A nanobody against Holliday junction resolvase

We began with a nanobody modelled against the strands and neighbouring loops of Holliday junction resolvase, touching it with all three CDRs.

Target: MPDAVNPSIGAKAPPPFVSFFVPGKSAPQGSKRHVGRGHMVESSKDLKPWRSDVAVFAQQAMAGRPIYVETALAMELTFVLPRPLSLPKTKPTPPAIKKPDTDKLERAILDALTHVVYDDDSRVIDLHGRKRTAEIGETPGVSIFIAPATEWNWR

Starting binder: QVQLVESGGGSVQAGGSLRLSCAASGKNLRQYVLGWFRQAPGKEREGVAALFIEFGLTYYADSVKGRFTVSLDNAKNTVYLQMNSLKPEDTALYYCAAATRDGTEFYDPSEVDYWGQGTQVTVSA

Backbone model:
């Protein structure tokens, strides 16, 4: 059983898990757009600020504990995407079947957490991502849970 | 704000079972960890079980593993604690708790954002 308050694990050990929510509009990474003359650039100009926010919230959640190094990790992500402004409030919450793609949203998180939560995202051997549309009154953002793969039963 | 209402406490003989309920209401509930703490007379409040609502992940204190099960009825926003094979040492006031999970700790009562009123569980020898 993981015991987050066990003195033998203290402030000098990586945590038994880290969990946090980052409010905001999730931005995809790896989407490209053509800008002429054969050049392609990252299409989301919001990516850098988003990754910065993710890193800040992650750093606060880690509370000064050492990051995971060479540790097999499991990660759960839920992207809560903004409800379309054009959708009447009386309509049911639609499934999130439009862009941005879930894998590109995941890429942004994985990169943002490198050297904040873990030394390399290759440590993540079990990744579960999902996206959904925010309910009325729900704050959009991303819910994140990370733990050593051997410490938690997933599913 | 989040409100938590427990029910289901009572008296039972050792070896018996009880099911506690915690009805949660409020905004952004899926971004909370709901859990159960207990406090026996003369002891510190201790964490028993936790459920990460968004992920459906569960966690148990060693003293209750295999005997207690936490589950979620998402339609009712209600978390249940099924307590089997009860022992006299399980006698305590049981609290439902909710915390925004920005951190690495669930067992620290000071990190809890919202508490229920508590429901008494008494296990007779």
């Amino acid at each position: 059983m993981p015991d987050a308050v066990n003195p033998s694990i203290g402030a000098k050990a990586p945590p038994p898990f880290v969990s946090f929510f980052v409010p905001g509009k999730s931005a995809p990474q790896g989407s490209k757009r053509h800008v002429g003359r054969g050049h392609m650039v990252e299409s989301s100009k919001d990516l850098k600020p988003w990754r910065s926010d993710v890193a800040v919230f992650a750093q606060q959640a880690m509370a000064g504990r050492p990051i995971y190094v060479e540790t097999a990790l499991a990660m759960e992500l839920t992207f809560v995407l903004p409800r379309p402004l054009s959708l009447p409030k009386t309509k049911p919450t639609p499934p999130a079947i439009k862009k941005p793609d879930t894998d590109k949203l995941e890429r942004a998180i994985l990169d943002a957490l490198t050297h904040v939560v873990y030394d390399d995202d290759s440590r993540v051997i079990d990744l579960h991502g999902r996206k959904r549309t925010a309910e009325i009154g729900e704050t959009p953002g991303v819910s994140i849970f990370i733990a050593p793969a051997t410490e938690w039963n997933w599913r | 704000q989040v409100q938590l209402v427990e029910s289901g406490g009572g008296s039972v003989q050792a070896g018996g079972s009880l099911r506690l309920s915690c009805a949660a209401s409020g905004k952004n509930l899926r971004q909370y960890v709901l859990g159960w703490f207990r406090q026996a007379p003369g002891k510190e409040r201790e964490g028993v079980a936790a459920l990460f609502i968004e992920f459906g992940l569960t966690y148990y204190a060693d003293s209750v593993k295999g005997r207690f099960t936490v589950s979620l009825d998402n339609a009712k926003n209600t978390v249940y604690l099924q307590m089997n094979s009860l022992k006299p040492e399980d006698t305590a006031l049981y609290y439902c708790a909710a915390a925004t999970r920005d951190g690495t700790e669930f067992y620290d009562p000071s990190e809890v954002d919202y508490w229920g009123q508590g429901t008494q569980v008494t296990v007779s020898a």

Numbering is sequential along each chain, with no antibody scheme applied. In CDR1, N28 hydrogen-bonded to target T139. In CDR2, F55 lay across target E76, L77 and S143 to F145, while E54 formed a salt bridge with target R132. CDR3 made hydrogen bonds along the backbone of target S19 to F21. All structures and binding changes here were computed, and none was checked by measurement.

1. Put simply, F55->N with T104->W was predicted to make the binder stick far less tightly. The substitutions removed the ring lying on the target's strands and put a bulky one beside target P15, F17 and V18. No reliable pose emerged, so lost packing and crowding were both possible causes. The starting design remained the running best.

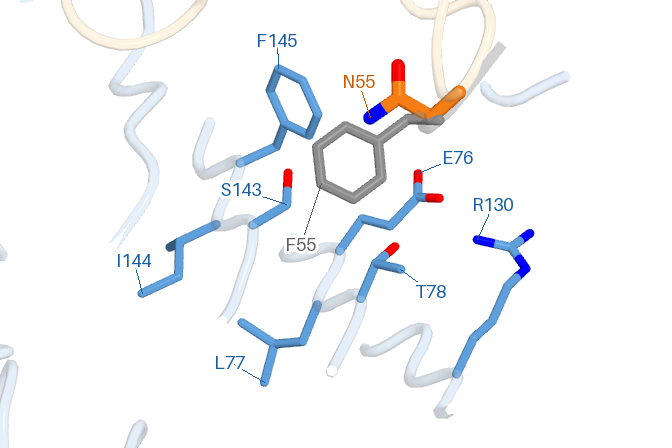
F55->N near target E76, L77 and F145, with the old side chain gray, the new one orange and target residues blue. Each close-up shows one of several predicted models, with close polar atoms joined by dashes; the discussion ignores those that don't recur across predictions.

2. With L57->I and D102->N, the binder's modelled hold tightened, and both were carried forward. I57 kept leucine's contacts with target F145 and W154, whereas N102 gave up target F20 and F21 and only grazed S19. Elsewhere, binder F106 reached target F17 as binder T104 left it. These mixed shifts did not clearly explain the gain.

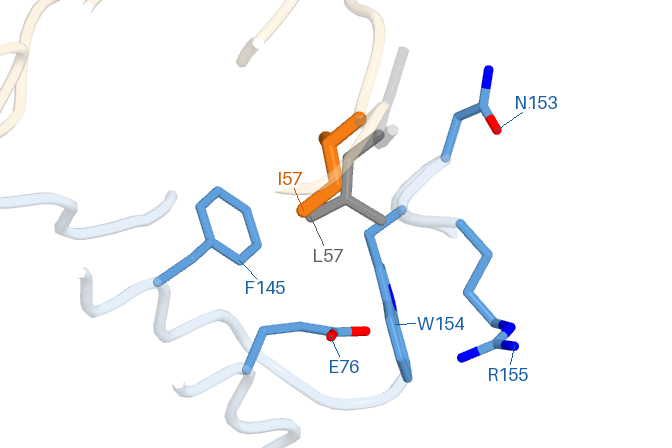
L57->I beside target F145 and W154.

3. The candidate with N28->Y and F55->W was set against the running best, and its predicted binding was far inferior. Y28 traded hydrogen bonds to target T139 for contacts with G137 and E138. W55 hydrogen-bonded to target T78 but lost L77. The larger ring may have fitted poorly, though this pair alone could not establish that.

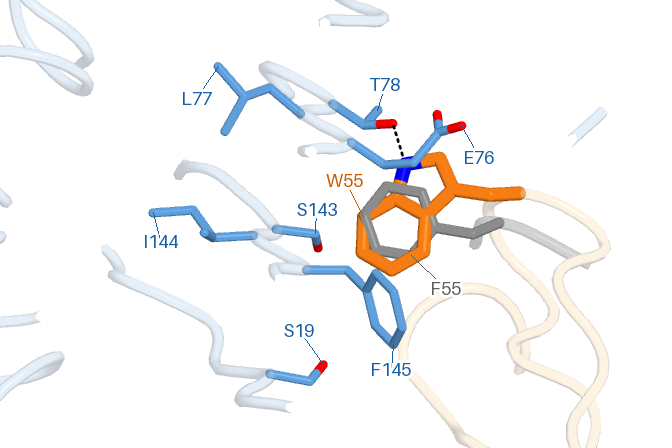
F55->W among target E76, L77, T78 and F145.

4. What happened to computed binding with R30->K and Y59->V was that it stayed roughly put, and neither was kept. K30 no longer rested against target R132, but still held a positive charge near it. The smaller V59 retained target W152 and exchanged F145 for F17, perhaps an even trade of aromatic partners.

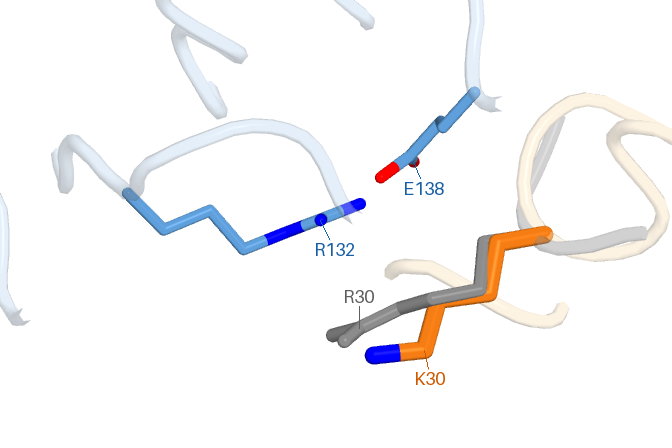
R30->K near target R132 and E138.

5. Against the target, the candidate with F55->K and I57->W was predicted to perform far worse than the running best. Both old side chains had touched target F145, and the candidate could not be placed with confidence. A charge on that largely nonpolar patch, or extra bulk near target W154, might have been responsible.

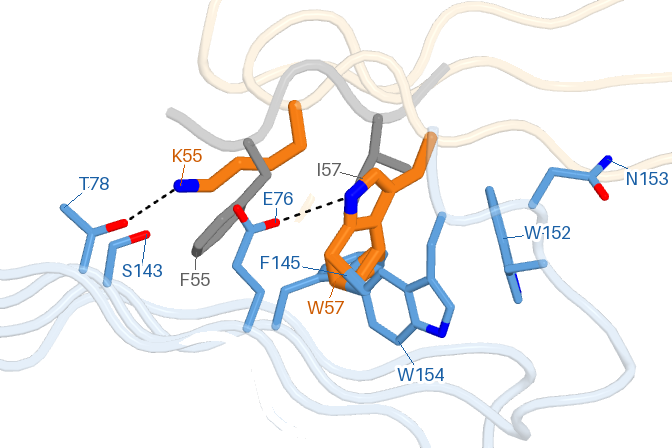
F55->K and I57->W near target E76, F145 and W154.

6. In the candidate with F55->I and Y59->P, modelled binding was weaker than in the running best. I55 reached only target E76 and F145, P59 kept W152 but lost F145, and binder E54 lost its hydrogen bond to target T78. Isoleucine may have covered too little surface, or proline may have strained the backbone.

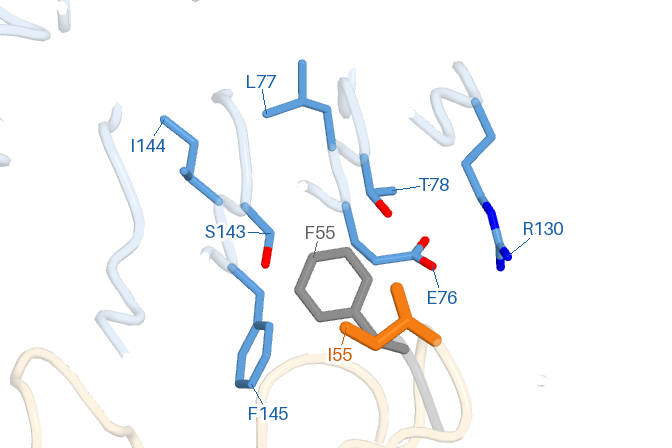
F55->I near target E76, L77 and F145.

7. Put simply, R30->K with F55->H made the binder stick less tightly in the prediction. K30 again lost its packing against target R132. H55 hydrogen-bonded to target S143 but let go of I144. Since R30->K had been tolerated in another pairing, suspicion fell on the smaller, more polar ring.

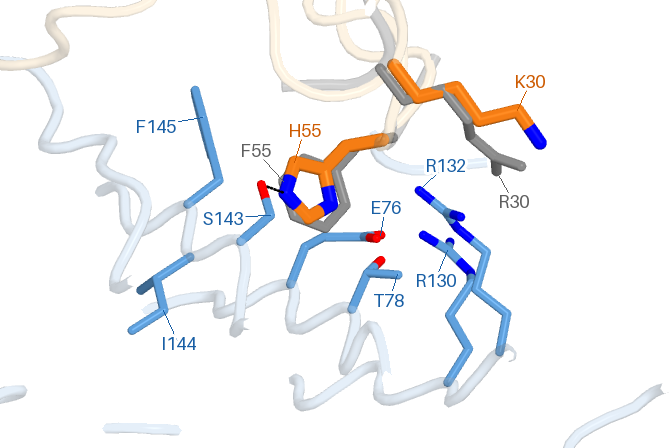
F55->H and R30->K with target R132, S143 and F145.

8. With R30->L and F55->E, the predicted hold loosened sharply. R30 had leaned on target R132 and F55 on the strands, but the candidate gave no trustworthy pose to compare. One plausible problem was a negative charge placed beside target E76, where a hydrophobic ring had been.

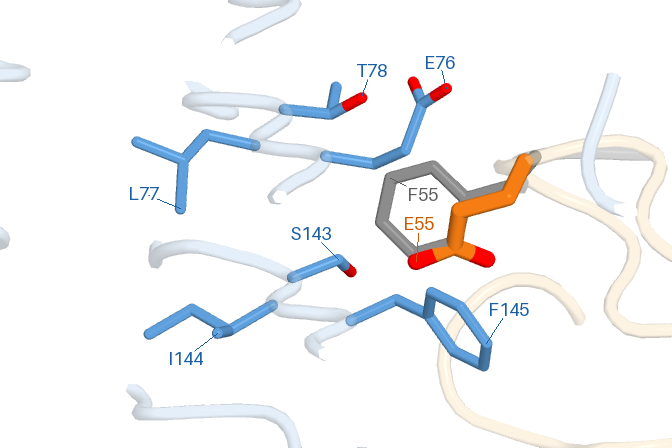
F55->E, laid onto the earlier design's pose, near target E76 and F145.

9. Set against the running best, the R101->I candidate showed superior predicted binding, and it took over. In CDR3, R101 had by now only brushed target S19, while I101 lightly touched F17, S19 and F20. A nonpolar side chain probably suited those aromatic neighbours better than a long, charged one, although the contacts were faint.

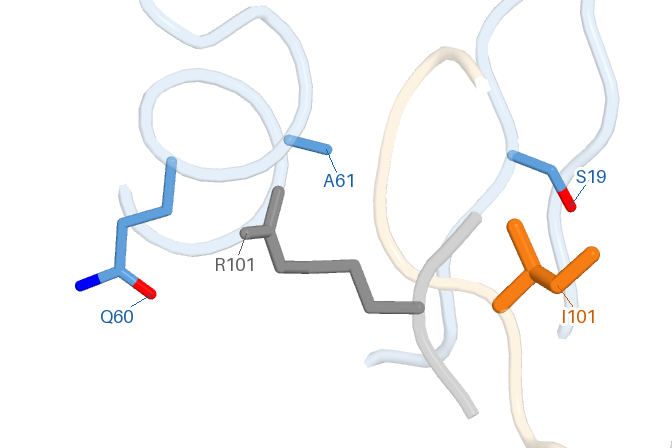
R101->I near target S19, Q60 and A61.

10. What happened with N28->Y alone was that expected binding stayed about level, so N28 was retained. In this comparison N28 touched target E138, while Y28 spread over I136 to E138 and hydrogen-bonded to the I136 backbone. More contact brought no evident benefit. The result also pointed toward F55->W as the trouble in candidate 3, albeit on a different background.

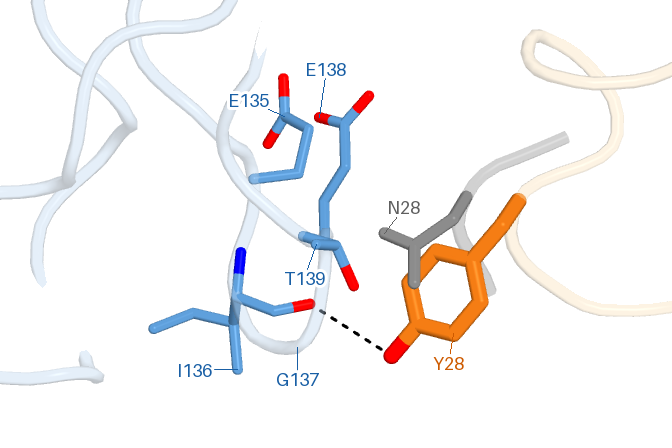
N28->Y beside target I136, G137 and E138.

11. Against the target, the E54->Y candidate performed far worse than the running best in the computation. E54 had hydrogen-bonded to target T78 and formed a salt bridge with R132, whereas Y54 yielded no dependable pose. A bulky, neutral ring presumably could not stand in for a carboxylate beside that arginine.

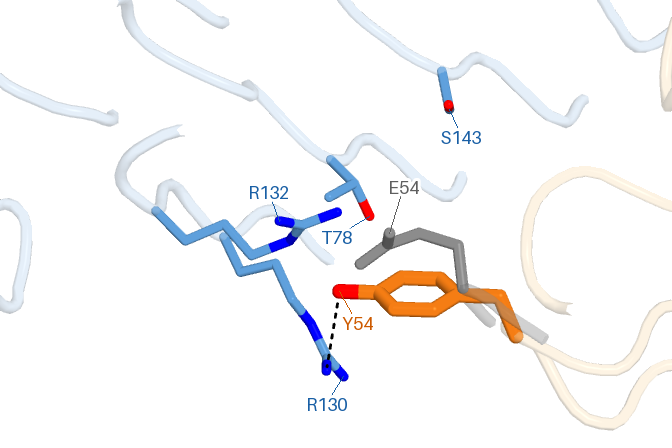
E54->Y near target T78, R130 and R132.

12. In the G103->H candidate, predicted binding was stronger than in the running best, and the substitution was kept. H103 preserved glycine's backbone hydrogen bond with target S19 and added packing against F17. Binder I101 also gained a backbone hydrogen bond to target S19 and settled against F20 and F21. The new side chain seemed to help seat CDR3 along the strand.

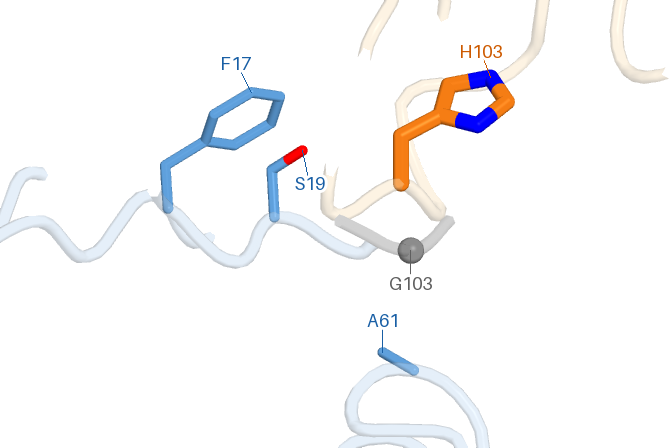
G103->H beside target F17, S19 and A61.

13. Put simply, T104->S with Y107->L was predicted to make the binder stick more tightly, and both went forward. S104 kept target P15 and V18, lost F17 and gained a hydrogen bond to the A61 backbone. Position 107 made no lasting target contact before or after, but binder F106 now met target P16 and W152. Either substitution might have let the loop settle.

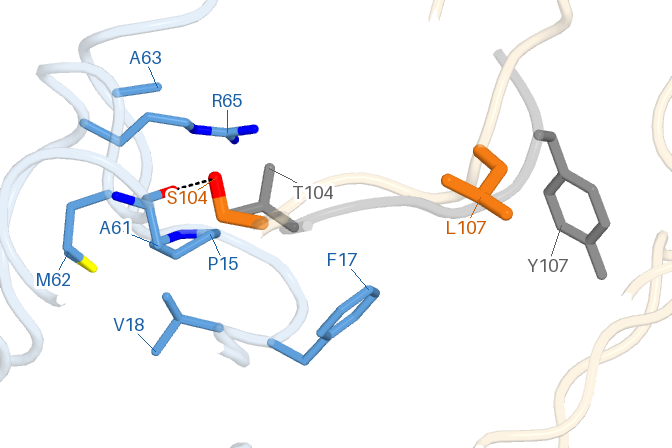
T104->S and Y107->L with target P15, V18 and A61.

14. With N28->Q and I57->M, the computed hold loosened greatly. Q28 kept the hydrogen bonds to target T139 and added contacts with G137 and E138. M57 exchanged target W152 for E76, and binder I101 lost its backbone pairing with target F20. Longer, more flexible side chains may have carried a cost, but the contacts did not account for so large a drop.

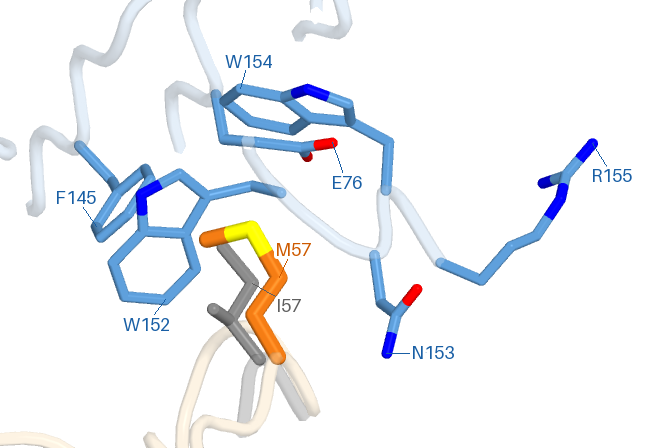
I57->M among target E76, F145, W152 and W154.

15. When the candidate with K27->S and F55->L was set against the running best, its predicted binding was inferior. S27 lost lysine's glancing touch on target G137. L55 kept target E76 and S143 but lost L77, I144 and F145, suggesting that a hydrophobic side chain could not simply substitute for the flat ring.

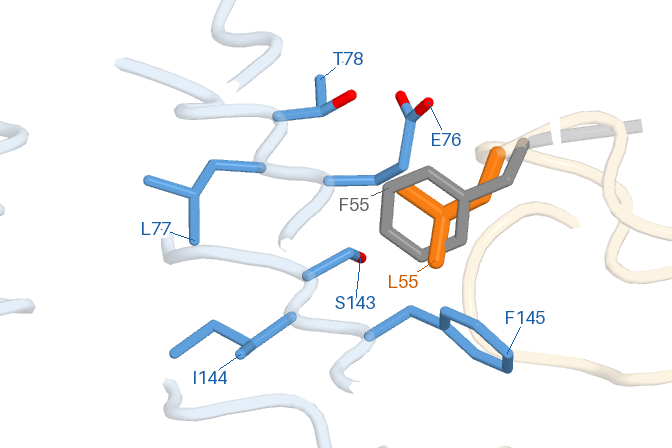
F55->L near target E76, S143 and F145.

The best design overall was candidate 13, carrying L57->I, R101->I, D102->N, G103->H, T104->S and Y107->L. Its predicted binding was far better than at the start, and its interface was modelled with confidence.

Final binder: QVQLVESGGGSVQAGGSLRLSCAASGKNLRQYVLGWFRQAPGKEREGVAALFIEFGITYYADSVKGRFTVSLDNAKNTVYLQMNSLKPEDTALYYCAAATINHSEFLDPSEVDYWGQGTQVTVSA

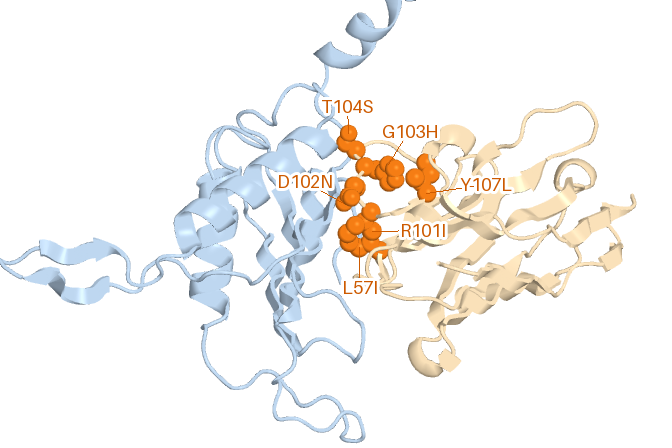
The whole final complex, with the target pale blue, the binder pale orange and side chains that differ from the start as orange spheres.

So what did this target want? In CDR2, the predictions favored phenylalanine at 55, lying across the target's strands, and an acidic residue at 54, facing target T78, R130 and R132. Beside them, a branched hydrophobic residue at 57 met target F145, W152 and W154.

In CDR3, they favored backbone pairing with target S19 and F20, supported by nonpolar I101 and by histidine over glycine at 103. The small, polar S104 reached target A61, and aromatic F106 met P16, F17 and W152, though I57, N102, S104 and L107 were never tested singly. In CDR1, N28 hydrogen-bonded to target T139, but tyrosine served about as well.

The predictions argued against trading the charge at 54 for a bulky ring, against lengthening 28 and 57 together, and above all against replacing F55. Its substitutions always came with a second change, but whether the replacement was larger, aliphatic, polar or charged, the candidate was predicted to bind less well.